Engineer: Which surface of the target does this antibody cover?

Analyst: A patch of helix, neighbouring strands and loops on an Activator of Hsp90 ATPase homologue 1/2-like C-terminal domain-containing protein from Actinomycetota. Every structure and outcome here comes from prediction rather than measurement.

Engineer: The target sequence is MGEVPADEVVVTSVVALPVERAFSAFTDGIDRWWQRAPGRNRDAIVQFESDRLVAVSPVGSEVLATVSSWDPPRRLDLDWNGPHAKPGDSVVVEFDPEPRGTRVTIRHRRRGLAPEAVEAAVVGLWWGDLVSRLIDAHSSQSLRQEEKP

The starting Fv, numbered sequentially along each chain, is VH: DVQLQESGPSLVKPSQTLSLTCSVTGDSMTRYSWSWIRKFPGNRLEYMGYVSAVGITYYNPSLKSRISITRDTSKNQYYLDLNSVTTEDTATYYCANRYLDYWGQGTLVTVSA VL: DIVLTQSPATLSVTPGNSVSLSCRASQSVEAYLHWYQQKSHESPRLLIKAIRRLESGIPSRFSGSGSGTDFTLSINSVETEDFGMYFCQQDSNNQYTFGGGTKLEIK

Modelled complex:
Amino acid sequence: MGEVPADEVVVTSVVALPVERAFSAFTDGIDRWWQRAPGRNRDAIVQFESDRLVAVSPVGSEVLATVSSWDPPRRLDLDWNGPHAKPGDSVVVEFDPEPRGTRVTIRHRRRGLAPEAVEAAVVGLWWGDLVSRLIDAHSSQSLRQEEKP
Amino acid sequence: DVQLQESGPSLVKPSQTLSLTCSVTGDSMTRYSWSWIRKFPGNRLEYMGYVSAVGITYYNPSLKSRISITRDTSKNQYYLDLNSVTTEDTATYYCANRYLDYWGQGTLVTVSA
Amino acid sequence: DIVLTQSPATLSVTPGNSVSLSCRASQSVEAYLHWYQQKSHESPRLLIKAIRRLESGIPSRFSGSGSGTDFTLSINSVETEDFGMYFCQQDSNNQYTFGGGTKLEIK
């Protein structure tokens, strides 16, 4: 495999969890660290339901993604309809074990997305912020709170 | 469509281990996290715990010393073991997914001498 | 622990009348409050998620309301198929808890 798609934004970081727990934190635990921007879906419950990632609130439901591949604990592929999505966007999430925990890599793919474009920077900042929330939820300080059952 | 079916003994003696199986059909069980819930006489429901899509478990603290939830993905099954049972453990036991929108039919387990 | 207190324990109603079932949480559960129905000889069935979202296939005569600690399930014009047990359930924080249930029965 040696192909590097030119049309993707890549964000990577390390969470201090073994790979199975990192996958679970990303999937079963997504509600705990999902971004709640002021004025947006602050009351929404975010969870994987069936083959979809959804935000459920008292006023309705929104499909954020459809799962196109599910390979625990190493990988999931999403047809992306969430923040900053355009038609045809996909997201690949990879989980690679390493000595300090698990390297989580987000690849947001869009045909024609030039690396220097403003849109690429917006997508990268959004995923970067989101991944930092996952990391912070599993810092030593966050260990005072257990994940939901 | 995902379907869940509990199986196991209907009668267990005190101090023994209660062991139940949930068979999952209609999808791979690795797509979901799976729970056990029980309903006591008098209609009180208690969440017992779950096993995640990757095999990580979470248990109700009131049961933590006695409960074990395991799975066998090759059989598409997950299991409940509850140790050292007493008559207070008599209940209908349900398997369900983590978000409790798919439920099995339930199986009554009576604990008596 | 978050305790959910449902009232009344039993509610007798003539079909065609409307009813409200109460669920009170010992502390705020935000939007993490859900309602289940369990008819005789059946498993629990999710009716309403996140206070107010009706699940697919649930009749529009069911509705949910409330916020924080006080929640209500309303059934407008109860039908004979509606009799059974109703439970609230919360999954905020690290544990799932259920209310004690309300039995809805024919008067």
């Amino acid at each position: 495999m040696g192909e590097v798609p030119a049309d993707e934004v890549v964000v990577t970081s390390v969470v201090a969890l073994p790979v199975e727990r990192a996958f679970s934190a990303f999937t079963d635990g997504i509600d705990r660290w999902w971004q709640r921007a002021p004025g947006r879906n602050r009351d929404a419950i975010v969870q994987f339901e069936s083959d979809r990632l959804v935000a459920v609130s008292p006023v309705g439901s929104e499909v954020l993604a459809t799962v196109s591949s599910w390979d625990p604990p190493r990988r999931l592929d999403l047809d992306w309809n969430g923040p900053h999505a355009k038609p045809g966007d996909s997201v690949v999430v990879e989980f690679d074990p390493e000595p300090r925990g698990t390297r989580v890599t987000i690849r947001h793919r869009r045909r024609g997305l030039a690396p220097e474009a403003v849109e690429a920077a917006v997508v990268g900042l959004w995923w970067g912020d989101l991944v930092s929330r996952l990391i912070d939820a599993h810092s030593s300080q966050s260990l005072r709170q257990e994940e939901k059952p | 469509d995902v379907q869940l079916q509990e199986s196991g003994p209907s009668l267990v003696k005190p101090s023994q281990t209660l062991s139940l199986t949930c068979s999952v059909t209609g999808d791979s069980m690795t797509r979901y996290s799976w729970s056990w819930i029980r309903k006591f006489p008098g209609n009180r429901l208690e969440y017992m715990g779950y096993v995640s899509a990757v095999g990580i478990t979470y248990y109700n603290p009131s049961l933590k010393s006695r409960i074990s939830i395991t799975r066998d993905t090759s059989k598409n099954q997950y299991y409940l073991d509850l140790n050292s049972v007493t008559t207070e453990d008599t209940a209908t036991y349900y398997c369900a997914n983590r978000y409790l929108d798919y439920w099995g039919q339930g199986t009554l387990v009576t604990v008596s001498a | 622990d978050i305790v959910l207190t449902q009232s009344p324990a039993t509610l007798s109603v003539t079909p065609g009348n409307s009813v409200s079932l109460s669920c009170r949480a010992s502390q705020s559960v935000e939007a993490y409050l859900h309602w289940y129905q369990q008819k005789s000889h059946e498993s629990p069935r999710l009716l309403i998620k996140a206070i107010r979202r009706l699940e697919s296939g649930i009749p529009s005569r069911f509705s949910g309301s409330g916020s924080g600690t006080d929640f209500t399930l309303s059934i407008n014009s109860v039908e004979t198929e509606d009799f059974g047990m109703y439970f609230c359930q919360q999954d905020s924080n690290n544990q799932y808890t259920f209310g004690g249930g309300t039995k809805l029965e024919i008067k």

Do heavy Arg31→Tyr, heavy Asp101→Glu and light Arg52→Ala weaken or strengthen its grip?

Analyst: They strengthen the predicted grip. In CDR-H1, Tyr31 gives up arginine's hydrogen bond to the target Ser50 backbone but lies against target Ser50, Asp51, Val67 and Trp70, plausibly a good bed for a ring. The longer heavy Glu101 hydrogen-bonds to target Gln47, though it remains near the like-charged Glu49. Light Ala52 still touches target Pro58. Credit can't be divided, and all three enter the running best.

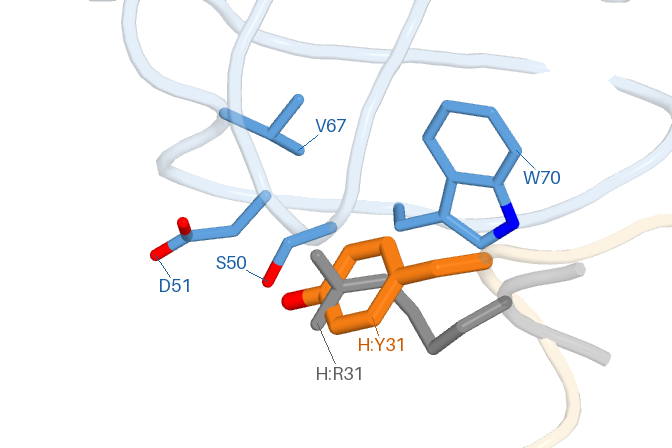
Heavy Arg31→Tyr beside target Ser50, Asp51, Val67 and Trp70, with the old side chain gray, the new one orange and target residues blue. In every panel, a dashed line is a polar contact in that particular model; only those that persist from model to model count as bonds in the text.

Engineer: Do heavy Tyr32→Phe and light Tyr32→Asp compromise binding relative to the running best?

Analyst: Yes, predicted binding falls sharply, and the mutant has no reliable placement. Heavy Tyr32 normally rests on target Ser50, while light Tyr32 hydrogen-bonds to target Asp31 and covers Ile45. I suspect the aspartate, which would set one negative charge against another.

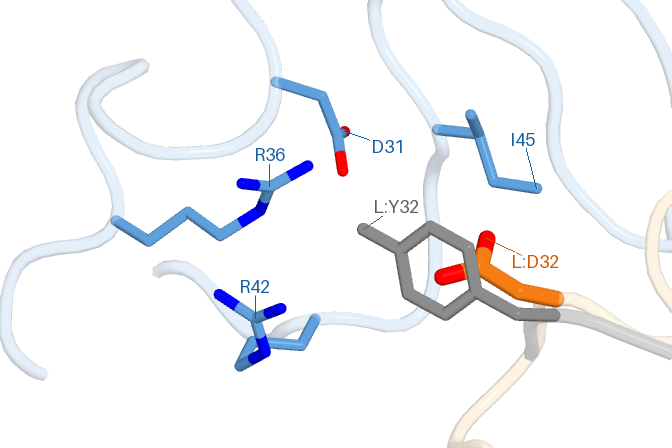
Light Tyr32→Asp, overlaid on the earlier pose, near target Asp31, Arg36, Arg42 and Ile45.

Engineer: I'm thinking about heavy Ser33→Ile with light Ala52→Ser. Worth it?

Analyst: Probably not; a large loss is predicted, with no dependable pose. Heavy Ser33 hydrogen-bonds to target Asp28, which the bulkier isoleucine side chain cannot do. That seems likelier to matter than a serine beside target Pro58, but neither substitution is isolated.

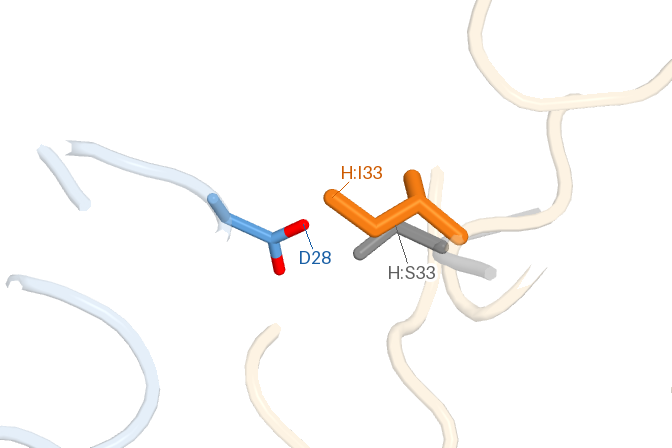
Heavy Ser33→Ile, overlaid on the earlier pose, beside target Asp28.

Engineer: Do heavy Ile56→Val, heavy Tyr99→Met and light Tyr32→Trp leave binding unchanged?

Analyst: No, computed binding drops steeply and the placement becomes uncertain. The original residues meet target Arg21, Gln47 and the Asp31–Ile45 pair, respectively. Tryptophan may fit poorly where tyrosine's hydroxyl reaches target Asp31, although either heavy substitution could contribute.

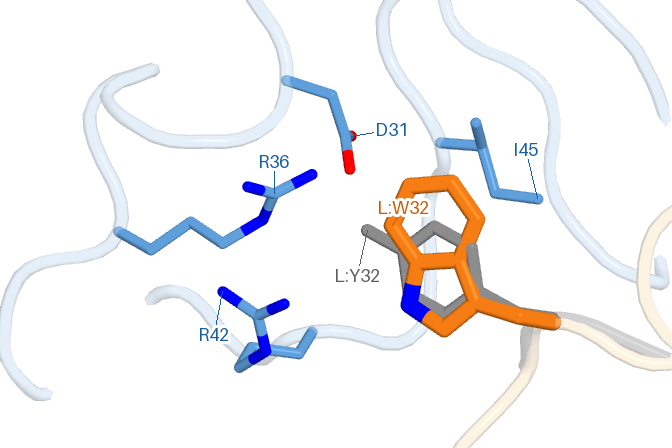
Light Tyr32→Trp, overlaid on the earlier pose, near target Asp31, Arg36, Arg42 and Ile45.

Engineer: Is the grip weaker or stronger with heavy Tyr31→Asn, light Tyr32→Leu and light Arg53→Gln?

Analyst: Much weaker in the prediction, with no trustworthy pose. The mutant removes the heavy ring lying on target Trp70 and the light arginine that bonds to target Ser61. Leucine also offers target Asp31 no hydrogen bond, which may be the costliest part.

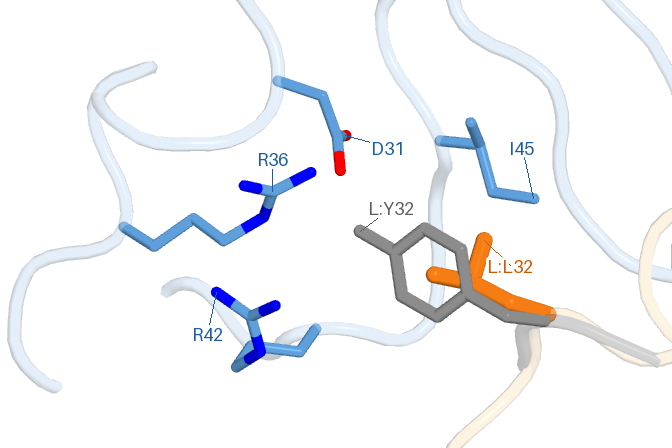
Light Tyr32→Leu, overlaid on the earlier pose, near target Asp31, Arg36, Arg42 and Ile45.

Engineer: Is binding compromised by heavy Asp27→Ile with light Ile51→Leu?

Analyst: Yes, it is predicted to weaken. Heavy Asp27 only grazes target Ser50, and isoleucine finds no lasting partner. Light Leu51 sits on target Pro58 as its predecessor does. The contacts don't explain this loss.

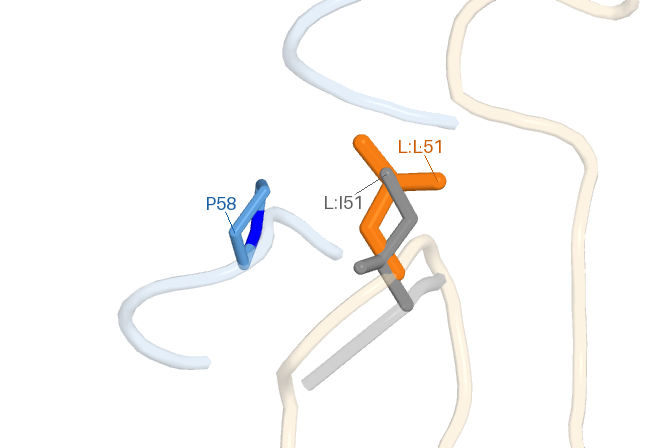
Light Ile51→Leu beside target Pro58.

Engineer: Would heavy Tyr31→Met with heavy Arg98→Thr be worthwhile?

Analyst: Probably not; predicted binding falls a long way, leaving no credible pose. Arg98, in CDR-H3, forms a salt bridge with target Asp28 and hydrogen-bonds to its backbone. Short, neutral threonine presumably cannot replace that, though the ring against target Trp70 disappears too.

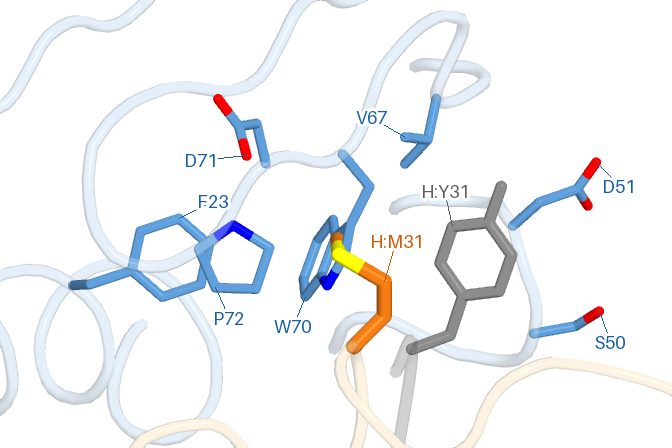
Heavy Tyr31→Met, overlaid on the earlier pose, among target residues including Ser50, Asp51, Val67 and Trp70.

Engineer: Does binding stay the same with heavy Tyr58→Asp, heavy Tyr99→Phe and light Ala52→Leu?

Analyst: No, it goes down in the prediction. Heavy position 58 has no stable contact either way, heavy Phe99 keeps target Gln47, and light Leu52 keeps target Pro58. Elsewhere, light Asn94 gains a hydrogen bond to target Arg32, but light Glu30 loses its salt bridge to target Arg42 and light Ala50 leaves target Ser57. The cost may therefore be indirect.

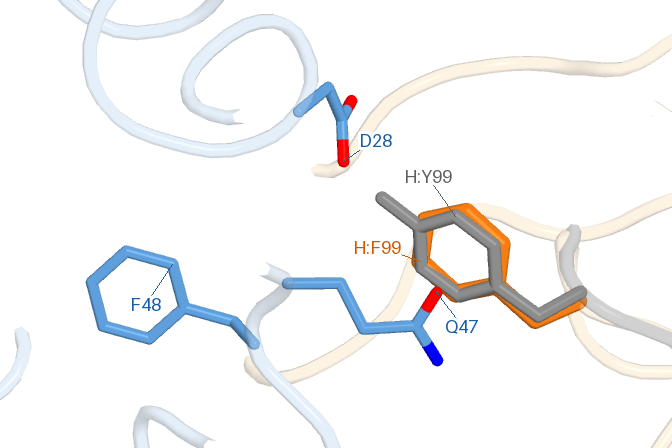
Heavy Tyr99→Phe near target Asp28, Gln47 and Phe48.

Engineer: Do light Glu30→Asp and light Ala31→Ile loosen or tighten the grip?

Analyst: They tighten the modelled grip, and both join the running best. In CDR-L1, Asp30 trades the salt bridge with target Arg42 for a hydrogen bond to its backbone. Where alanine touches only target Asp43, Ile31 reaches Arg42, Ala44, Ile45 and Pro58. Filling that largely nonpolar patch is a plausible cause, though the substitutions arrive together.

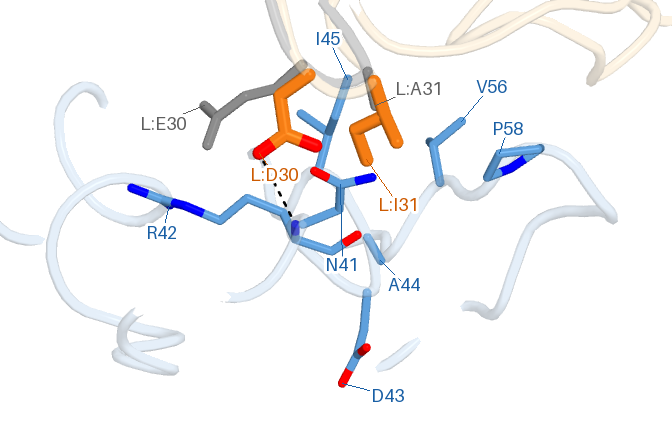
Light Ala31→Ile and Glu30→Asp near target Arg42, Asp43, Ala44, Ile45 and Pro58.

Engineer: Do heavy Asp27→Asn, heavy Tyr32→Ser and light Arg53→Gln compromise binding?

Analyst: No, the mutant is predicted to roughly match the running best, which stays. Heavy position 27 remains out of contact, and heavy Ser32 lets go of target Ser50. Light Gln53 stays against target Val56 and Gly60, bonding to the Gly60 backbone in place of Pro58 and Ser61. Neither the heavy ring nor the light arginine looks essential.

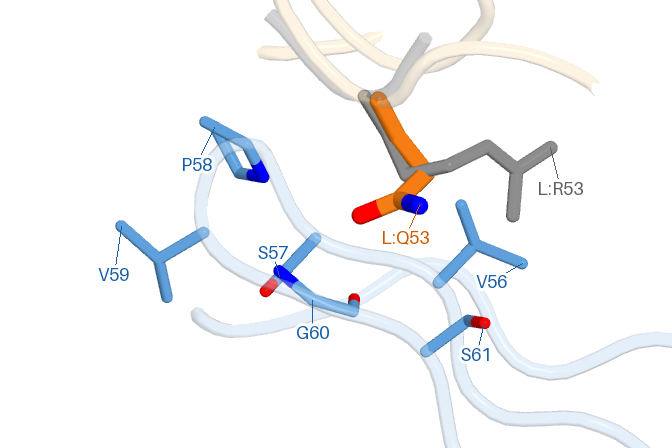
Light Arg53→Gln along target Val56, Pro58, Gly60 and Ser61.

Engineer: What about heavy Thr30→Lys with light Arg53→Leu? Worth having?

Analyst: Probably not; a large fall is predicted, and the antibody shifts on the target. Heavy Lys30 engages target Trp70, while light Leu53 loses arginine's hydrogen bonds and settles on target Ile45, Ser57 and Pro58. Heavy Arg98 loses its bond to the target Asp28 backbone. The new contacts apparently don't make up for the displacement.

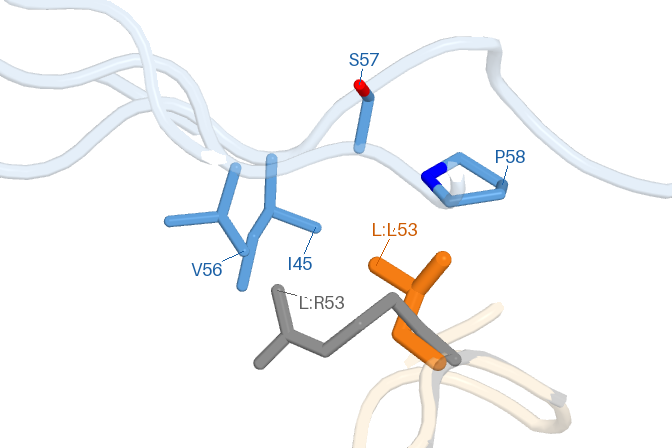
Light Arg53→Leu near target Ile45, Val56, Ser57 and Pro58, with the old binder overlaid on the new pose.

Engineer: Do heavy Tyr32→Phe and light Ile51→Val leave binding as it is?

Analyst: Yes, the prediction is about level. Heavy Phe32 keeps target Ser50 and adds Glu49, while the smaller light Val51 slips off target Pro58. Since this phenylalanine is tolerated, light Tyr32→Asp looks more responsible for the earlier collapse that involved both.

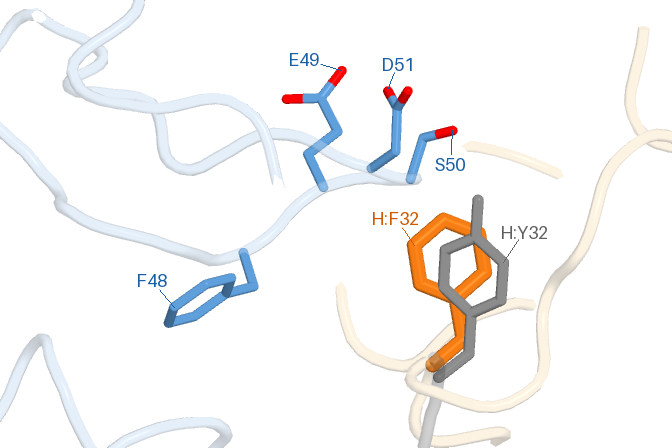
Heavy Tyr32→Phe beside target Phe48, Glu49, Ser50 and Asp51.

Engineer: Which way does the grip move with light Tyr32→Arg and light Arg53→Leu?

Analyst: Neither way; the predicted grip is essentially unchanged. Light Arg32 forms a salt bridge with target Asp31 and still covers Ile45, apparently doing tyrosine's job by other means. Light Leu53 retains only target Gly60. Its tolerance here points toward heavy Lys30, or that particular pairing, as the cause of the shifted pose.

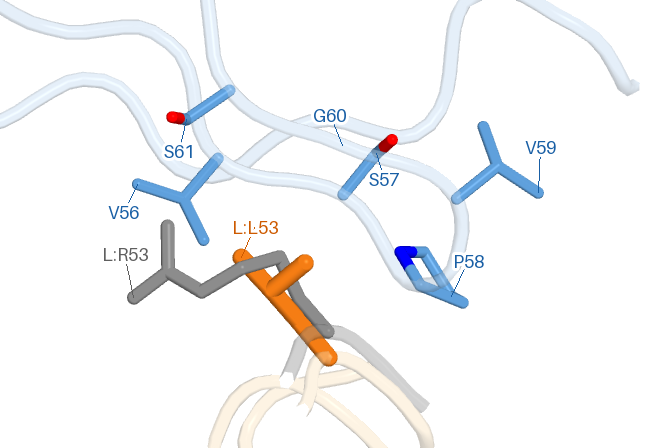
Light Arg53→Leu along target Val56, Pro58, Gly60 and Ser61.

Engineer: Do heavy Ser52→Asp and heavy Arg98→Lys compromise binding?

Analyst: No, they are a predicted improvement, and both enter the running best. In CDR-H2, serine only brushes target Ser24 and Asp28, whereas Asp52 hydrogen-bonds to Ser24, at the price of sitting near the negative Asp28. Lys98 loses target Pro149 but preserves the salt bridge and backbone bond to Asp28, perhaps tempering that repulsion. Heavy Tyr50 now bonds to target Asp28 too. The richer polar network may explain the gain, which belongs to the pair.

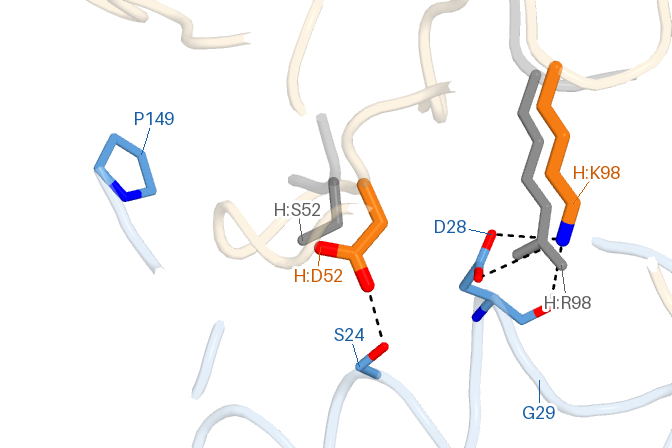
Heavy Arg98→Lys and Ser52→Asp near target Ser24, Asp28, Gly29 and Pro149.

Engineer: Is heavy Tyr99→His with light Arg53→Leu worth making?

Analyst: Not for binding; little change is expected. Heavy His99 stays on target Gln47 and adds a hydrogen bond to Glu49, while light Leu53 again keeps only target Gly60. The changes may offset each other, or both may be minor.

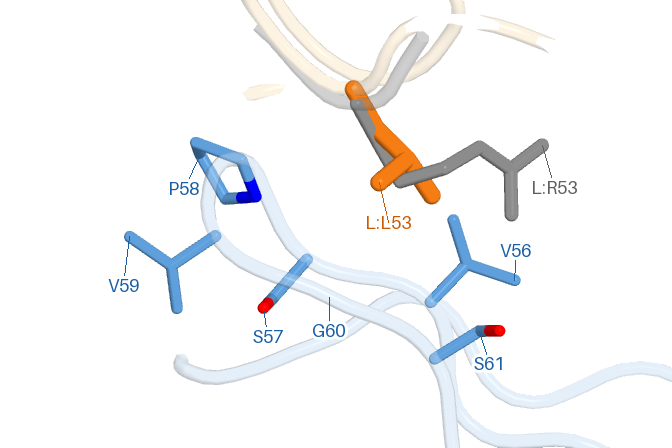
Light Arg53→Leu near target Val56, Pro58, Gly60 and Ser61.

Engineer: Is binding unchanged by heavy Tyr31→Thr with light Arg53→Gln?

Analyst: Yes, about the same in the prediction. Heavy Thr31 loses target Trp70 and scarcely reaches Ser50, and light Gln53 again bonds to the target Gly60 backbone. So the heavy ring seems dispensable in this background, which cautions against blaming its removal for earlier losses.

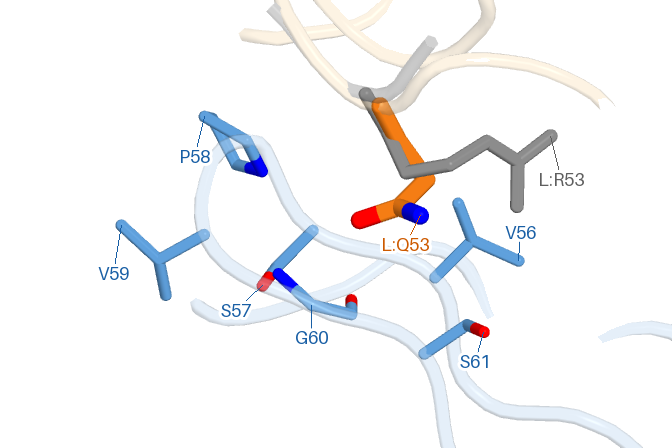
Light Arg53→Gln beside target Val56, Pro58, Gly60 and Ser61.

Engineer: Do heavy Ala53→Ser and light Ile31→Val weaken or strengthen the grip?

Analyst: Neither; the computed grip holds about steady, so the running best stays. Heavy Ser53 still touches target Trp70. Light Val31 gives up target Arg42 and Ile45 but keeps Ala44 and Pro58 and adds Asp43, so a smaller branched side chain seems sufficient.

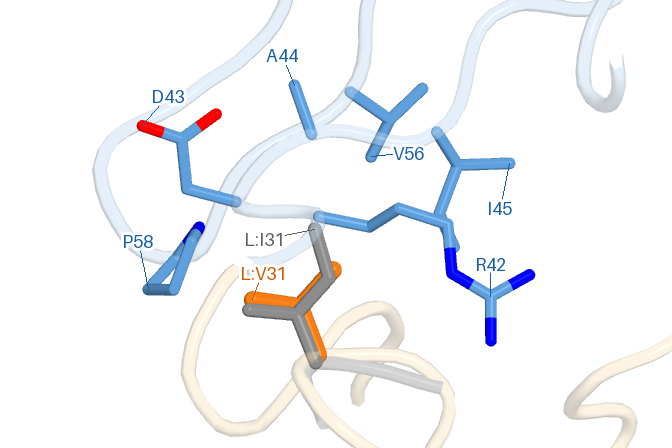
Light Ile31→Val near target Arg42, Asp43, Ala44, Ile45 and Pro58.

Engineer: Which design is best overall?

Analyst: The one carrying heavy Arg31→Tyr, Ser52→Asp, Arg98→Lys and Asp101→Glu, with light Glu30→Asp, Ala31→Ile and Arg52→Ala. It is predicted to bind far better than the start, with a confidently modelled interface.

Its sequence is VH: DVQLQESGPSLVKPSQTLSLTCSVTGDSMTYYSWSWIRKFPGNRLEYMGYVDAVGITYYNPSLKSRISITRDTSKNQYYLDLNSVTTEDTATYYCANKYLEYWGQGTLVTVSA VL: DIVLTQSPATLSVTPGNSVSLSCRASQSVDIYLHWYQQKSHESPRLLIKAIARLESGIPSRFSGSGSGTDFTLSINSVETEDFGMYFCQQDSNNQYTFGGGTKLEIK

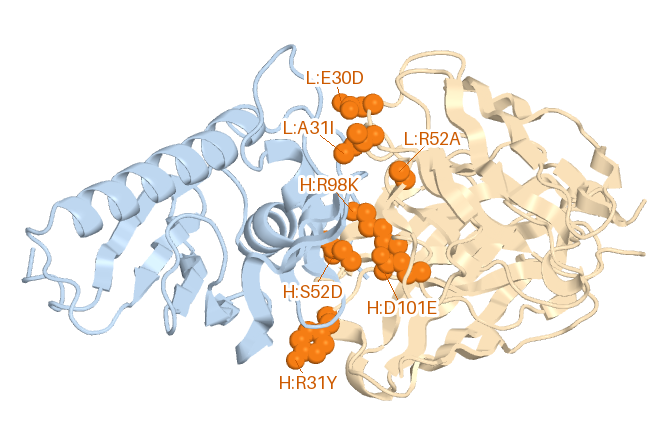
The whole final complex, with the target pale blue, the binder pale orange and side chains that differ from the start as orange spheres.

Engineer: What does this target want from a binder?

Analyst: The predictions favor partners for its exposed aspartates, with nonpolar contact nearby. Target Asp28 is best served by a long positive side chain at heavy 98 and hydroxyls at heavy 33 and 50, with heavy Asp52 bonding to neighbouring target Ser24. Target Asp31 favors a long hydrogen-bond donor at light 32, tyrosine or arginine, that also covers target Ile45.

Around those, they favor isoleucine or valine at light 31 against target Ala44 and Pro58, light Asp30 at the target Arg42 backbone, and heavy Glu101 at target Gln47. Heavy Val54 rests on target Glu20, Phe23 and Pro73, though it is never varied. Heavy 31 and 32 and light 53 accept some quite different side chains.

The predictions argue against aspartate, leucine or tryptophan at light 32, isoleucine at heavy 33, threonine at heavy 98 and lysine at heavy 30. Each appears only alongside other substitutions, so these warnings remain inferences.